A binder to this site on the tetratricopeptide repeat protein from Marinimicrobia bacterium faced a mixed chemical problem. The helices presented aliphatic side chains among lysines and carboxylates, so nonpolar surface had to be covered without depriving charged groups of both water and a partner. All structures and outcomes described here were computed rather than measured.

Target sequence: MSKEINKINELLKIYPQDVVLMISLAQAYFDNKDYQKAVDTSREILQINPDYSVAYRILGRALVKTEELTDAIKTYKKGIVVAGKNGDLQVAKEMTVFLGRLEKN

Starting nanobody (VHH): QVQLVESGGGLVQPGGSLRLSCAASRSIADRDLVGWYRQAPGKERESVASHVSNGYPFYADSVKGRFTISRDNAKNTVYLQMNSLKPEDTAVYYCTTLIDEEDPASWGQGTQVTVSS

Backbone model:
């Protein structure tokens, strides 16, 4: 886990702002339970490419883990629209489920 | 030091398919990151796909829905299935397995993919 984070960061020194590397890093932070870094990295991705649907899924999940539930709801709502526009149907479906869980509480 | 050998490239018509392979000289653990990059003439090398073990593959928008990254850890091999190929996919394709921290940017010689009528 931390070995993967270190290697991704080394590659990002060579290829800064590479969205595929950055999303891999955000996922690795999330899997390593470093949820604030997952949030920060996902937000950076969305500054570079606000249409990268998967970043909304990771950001929303990480915001739930940091107990920022209002922001998680906003993130999922926007991510569902973006994913739908892009034809990313599975990602939209997943975020719809996650959003529904949050709005029940 | 990890040795990486890419293969499976070739000349293919638009709409065709190719399967790239990357043989690693060391074991690939389930949690190791694997990835594919490409470089077209006159362009910078770009990430195409990555796969964090036990997790979700990630793709560049330009190949999403057409390319699938996978691995066979028993064979120390990473794959890239490329379907619905387009002329803009023409490039040399490189893999990495990020197994050795001291050499994270090591690349093999790559494998040429040419998509042309």
């Amino acid at each position: 886990m931390s070995k993967e984070i270190n290697k991704i960061n080394e590659l990002l020194k060579i290829y800064p702002q590479d969205v595929v590397l950055m999303i891999s890093l955000a996922q690795a932070y999330f899997d390593n339970k470093d949820y604030q870094k997952a949030v920060d990295t996902s937000r950076e991705i969305l500054q570079i490419n606000p249409d990268y649907s998967v970043a909304y899924r990771i950001l929303g999940r990480a915001l739930v883990k940091t107990e920022e539930l209002t922001d998680a709801i906003k993130t999922y709502k926007k991510g569902i629209v973006v994913a739908g526009k892009n034809g990313d149907l599975q990602v939209a479906k997943e975020m719809t489920v996650f959003l529904g869980r949050l709005e029940k509480n | 030091q990890v040795q990486l050998v890419e293969s499976g490239g070739g000349l293919v018509q638009p709409g065709g398919s190719l399967r790239l392979s990357c043989a690693a000289s060391r074991s690939i653990a389930d949690r190791d990151l694997v990835g594919w990059y490409r470089q077209a003439p006159g362009k910078e090398r770009e990430s195409v796909a990555s796969h964090v073990s036990n997790g979700y593959p990630f793709y560049a928008d330009s190949v999403k829905g057409r390319f699938t990254i996978s691995r066979d850890n028993a064979k120390n091999t990473v794959y890239l299935q490329m379907n619905s190929l387009k002329p803009e996919d023409t490039a040399v394709y490189y893999c990495t397995t990020l197994i050795d921290e001291e050499d994270p940017a090591s690349w093999g010689q790559g494998t040429q993919v040419t998509v042309s009528s």

Each mutant was compared with its template, the best design up to that point. All edits were in the binder, and target residues are identified as such.

## Mutant 1

R31→F/Y56→M/F58→Y/E101→Q was a probable impairment to binding. In the template, F58 lay against target I23, S24, Q27, V54 and I58, Y56 against target Q27, and E101 hydrogen-bonded to target N6, while R31 was peripheral. The mutant could not be placed reliably. A hydroxyl may have suited the largely nonpolar surroundings of F58 poorly, but that edit was not isolated.

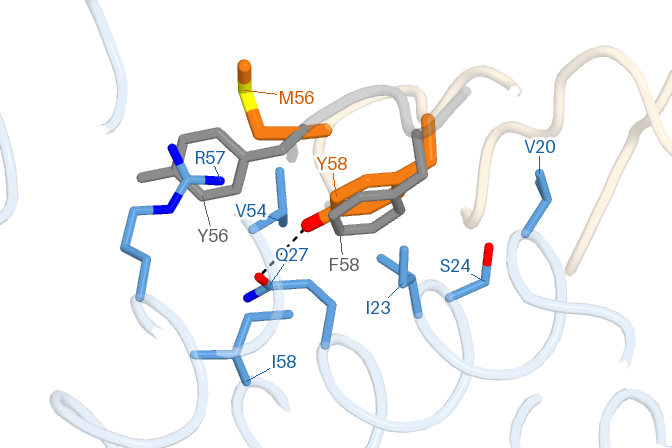
F58→Y and Y56→M (old side chains gray, new orange) beside target I23, Q27, V54 and I58 (blue). Dashes in these pictures mark polar contacts in a single prediction; some don't hold up in repeat predictions, and the text doesn't count them.

## Mutant 2

With Y56→R/L98→Y/D100→Y, the nanobody likely ranked below the template as a binder. L98 had rested on target K7 and L11, with a backbone hydrogen bond to that lysine, which D100 only grazed. No dependable model emerged, so crowding by the tyrosines and loss of the Y56 contact with target Q27 remained conjectures.

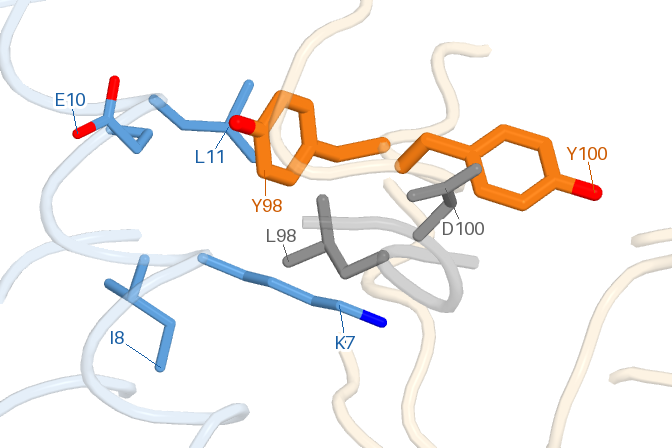
L98→Y and D100→Y near target K7, I8, E10 and L11.

## Mutant 3

L98→F alone was predicted to reduce affinity relative to the template. Its binding geometry was uncertain, but in this background a rigid ring may have fitted against target K7 and L11 less readily than leucine.

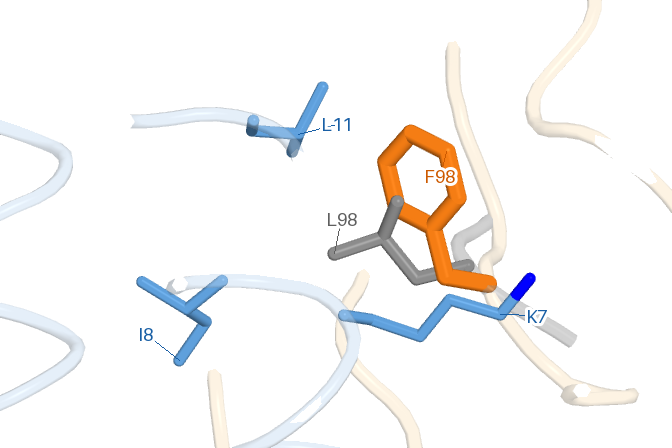
L98→F beside target K7, I8 and L11.

## Mutant 4

Once D32→N/Y56→N/Y59→I/L98→W was in the sequence, expected affinity was lower. The edits removed the charge behind a salt bridge from D32 to target K3, took away the ring beside target Q27 and enlarged residue 98. Y59 had bonded to target Y52 through the backbone, a contact isoleucine might retain. Without a trustworthy structure, the cause stayed unresolved.

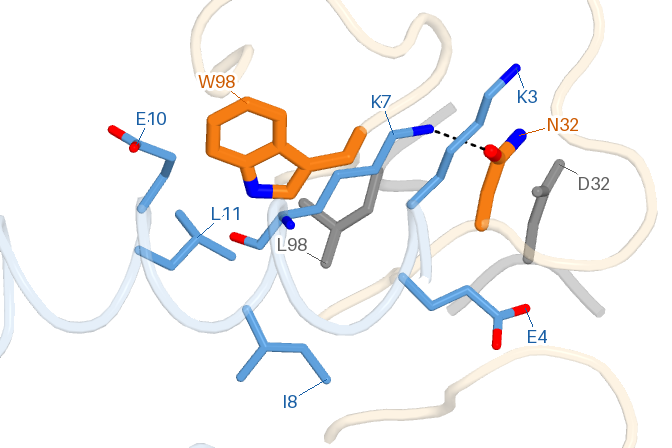
L98→W and D32→N near target K3, E4, K7 and L11.

## Mutant 5

L33→I probably impaired binding in the predictions. Leucine had leaned on target I8, and the mutant gave no reliable complex. Since both residues are nonpolar and equal in size, moving the branch nearer the backbone plausibly disturbed the fit or the shape of CDR1.

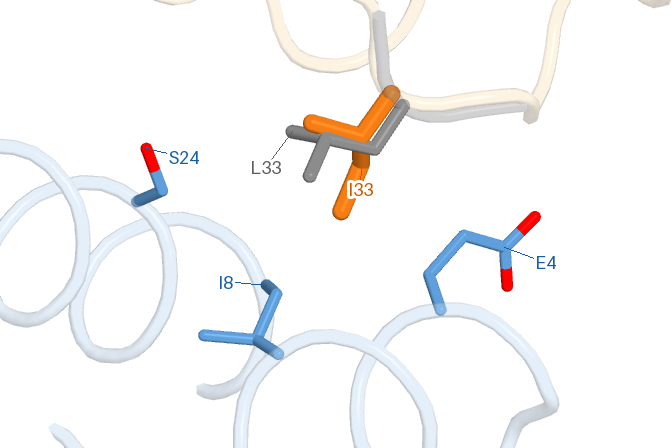
L33→I with target E4, I8 and S24.

## Mutant 6

With V52→L, predicted binding ranked above that of the template. Valine had contacted target S24, whereas the longer leucine reached target E4 and Q27. The added methylene apparently let CDR2 span neighbouring helices and cover the hydrocarbon portions of their polar side chains. This mutant became the template.

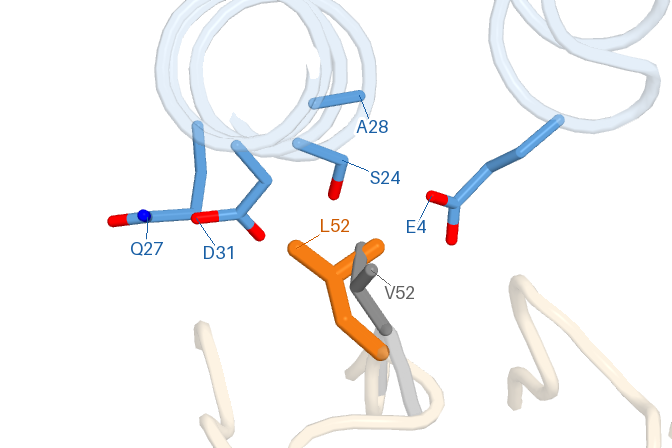
V52→L among target E4, S24, Q27 and A28.

## Mutant 7

Y56→D/E101→Y/P104→H/A105→Q was predicted to reduce affinity greatly. Y56 had lain against target Q27 and R57, while P104 merely brushed target E10, and E101 and A105 had no steady partners. The mutant's position was indeterminate, leaving lost aromatic packing and a reshaped CDR3 as possible causes.

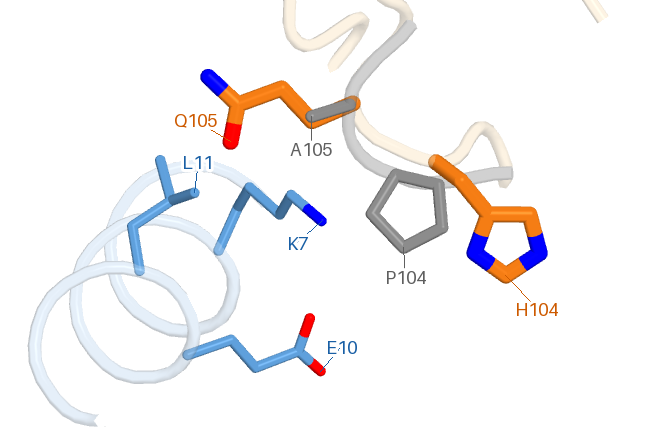
P104→H and A105→Q, laid onto the template's pose, near target K7, E10 and L11.

## Mutant 8

Once N54→S/D100→P/E101→D was introduced, computed affinity was higher, and all three edits were carried forward. Serine preserved the hydrogen bond to target D31, and residue 101 still lacked a steady contact. Proline settled against target K7, which aspartate had hardly reached. That packing, or a stiffer loop, may have helped, although no edit could be credited separately.

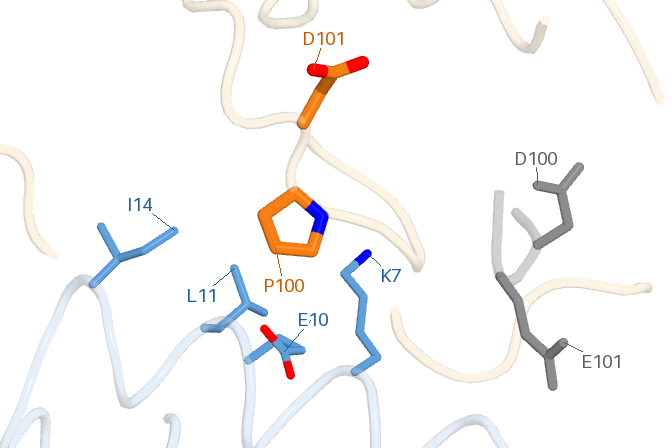
D100→P and E101→D near target K7, E10 and L11, with the old binder laid onto the new pose.

## Mutant 9

D32→P/S54→A was, by prediction, a severe impairment. Proline still touched target E4 but lacked aspartate's hydrogen bond to its backbone, and alanine could not bond to target D31. L33 also lost its backbone hydrogen bond to target E4, and L52 its contact with target S24. New packing of Y37 on target Y15 apparently could not offset the depleted polar network.

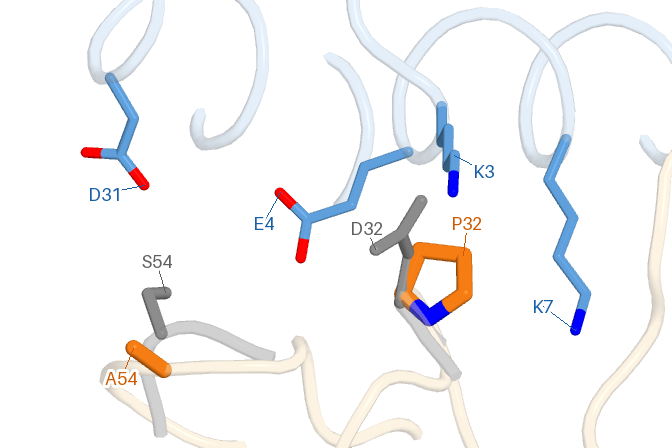
D32→P and S54→A with target K3, E4, K7 and D31.

## Mutant 10

With F58→Y/P100→Y, modelled binding fell far below the template's. The edits added a hydroxyl to the ring facing target I23, V54 and I58, and replaced the proline on target K7. No credible pose resulted. Tyrosine at each position had already accompanied a decline, so either could have been responsible.

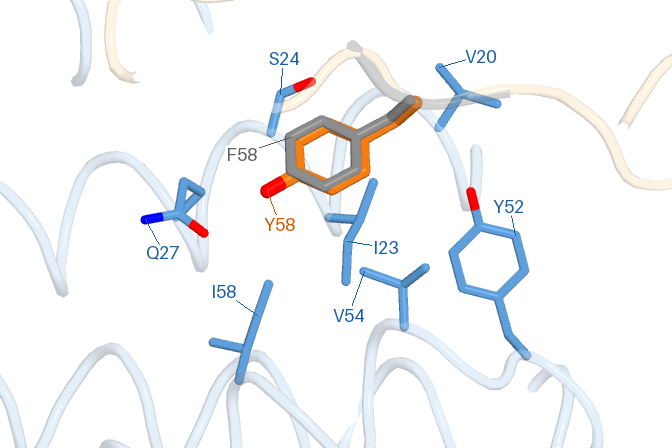
F58→Y beside target V20, I23, Y52, V54 and I58.

## Mutant 11

D32→T/I99→V was predicted to weaken affinity sharply. Residue 99 only skimmed target K7 in either form. Threonine stayed against target E4 without aspartate's hydrogen bond, and both L33 and S53 lost their backbone hydrogen bonds to that glutamate, although Y37 gained contact with target Y15. As in mutant 9, disruption around target E4 seemed the likeliest cost.

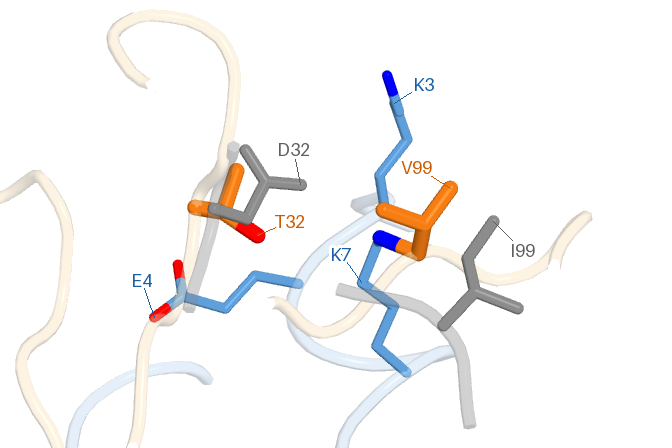
D32→T and I99→V near target K3, E4 and K7.

## Mutant 12

Once T97→D was present, predicted affinity was lower. Threonine had made no lasting contact, and aspartate made only a marginal one with target K7. The contacts did not explain the decline, though a partly buried, poorly paired charge could have.

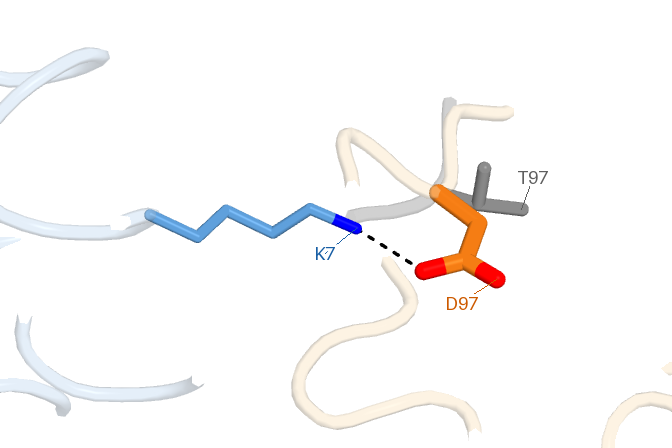
T97→D near target K7.

## Mutant 13

D32→L/V34→A/Y56→S/P100→D was a probable improvement in predicted binding and became the template. Leucine gave up a hydrogen bond but lay along target K3 and E4, and the neighbouring backbone bonds survived, unlike with proline or threonine. The restored D100 exchanged packing on target K7 for a backbone hydrogen bond. S56 scarcely reached target Q27, residue 34 remained out of contact, and Y37 met target Y15. Nonpolar coverage with an intact polar network was a plausible explanation, but individual contributions were unknown.

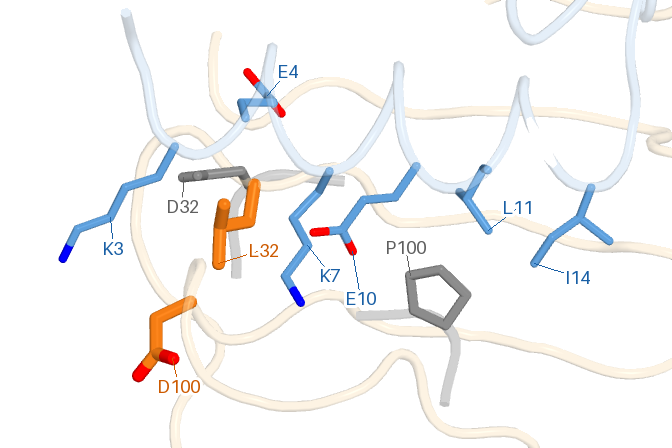
D32→L and P100→D with target K3, E4, K7 and E10.

## Mutant 14

With F58→H/Y59→F, the nanobody was expected to bind far less well than the template. No reliable complex was obtained. Removing the hydroxyl of Y59 need not have broken its backbone bond to target Y52, so suspicion fell mainly on placing a smaller, polar histidine against target I23, V54 and I58.

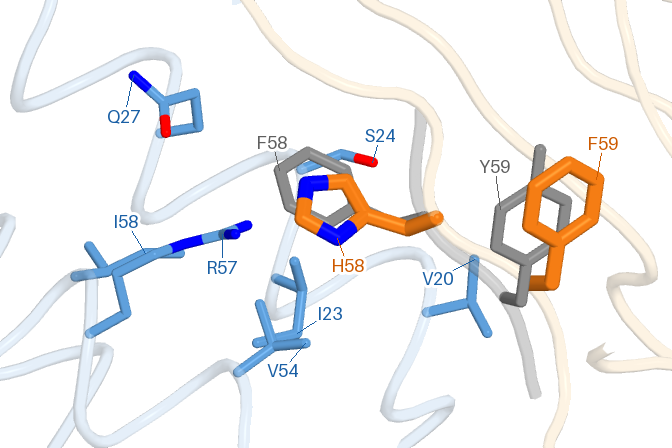
F58→H and Y59→F near target I23, S24, Q27, V54 and I58.

## Mutant 15

L98→F/A105→P was predicted to enhance affinity, and both edits were kept. Phenylalanine retained leucine's contacts with target K7 and L11, and proline pressed on target L11 where alanine had only grazed it. D100 lost its backbone bond to target K7. Because L98→F alone had been unfavourable in the starting design, either proline supplied the gain or the altered surroundings now accommodated the ring.

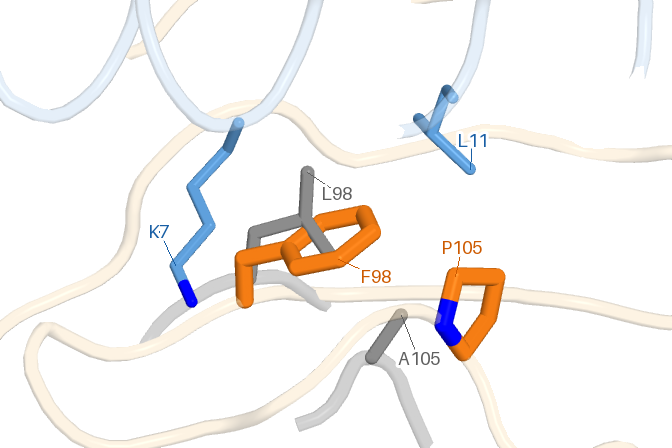
L98→F and A105→P beside target K7 and L11.

## Mutant 16

Once L33→V/L52→F/F58→P/P104→L was in place, computed affinity was much lower. In the template, L33 had covered target I8, L52 had spanned target E4, S24, Q27 and A28, and F58 had occupied its broad patch, while P104 was marginal. The mutant could not be positioned with confidence, but resizing three packed side chains plausibly spoiled the fit.

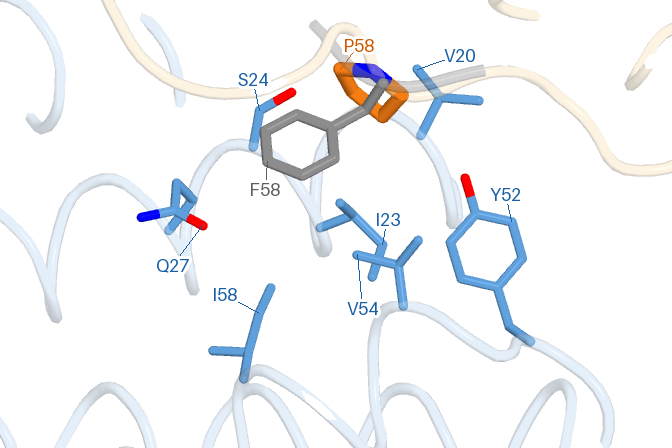
F58→P among target I23, S24, Q27, V54 and I58.

## The resulting interface

Mutant 15 was the best design overall, with a confidently modelled interface and predicted binding far better than at the start. Its net edits were D32→L/V34→A/V52→L/N54→S/Y56→S/L98→F/E101→D/A105→P.

Final sequence: QVQLVESGGGLVQPGGSLRLSCAASRSIADRLLAGWYRQAPGKERESVASHLSSGSPFYADSVKGRFTISRDNAKNTVYLQMNSLKPEDTAVYYCTTFIDDEDPPSWGQGTQVTVSS

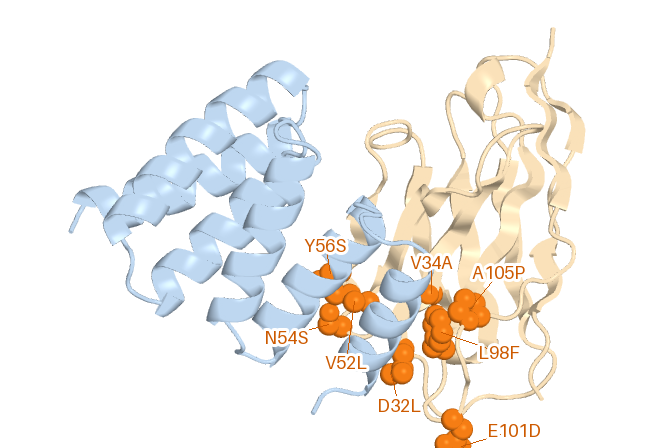
The final complex, with the target pale blue, the binder pale orange and side chains differing from the start as orange spheres.

The predictions favoured closely fitted nonpolar side chains: F58 on target I23, V54 and I58, L33 on target I8, L32 along target K3 and E4, and F98 together with P105 at target L11. Leucine at 52, reaching between helices, was the only gain traced to a single edit.

They also favoured keeping polar partners around this packing, particularly the bonds from L33 and S53 to target E4 and a small hydrogen-bond donor at 54 for target D31. D100 formed a salt bridge with target K3. Framework S47, D61, K64 and W107 engaged target D18, N49, D88 and Y15 respectively, but were never varied.

Isoleucine at 33 and aspartate at 97 were disfavoured individually. Within combined edits, the predictions argued against replacing F58, placing tyrosine at 100, or using proline or threonine at 32, which both accompanied broken hydrogen bonds around target E4.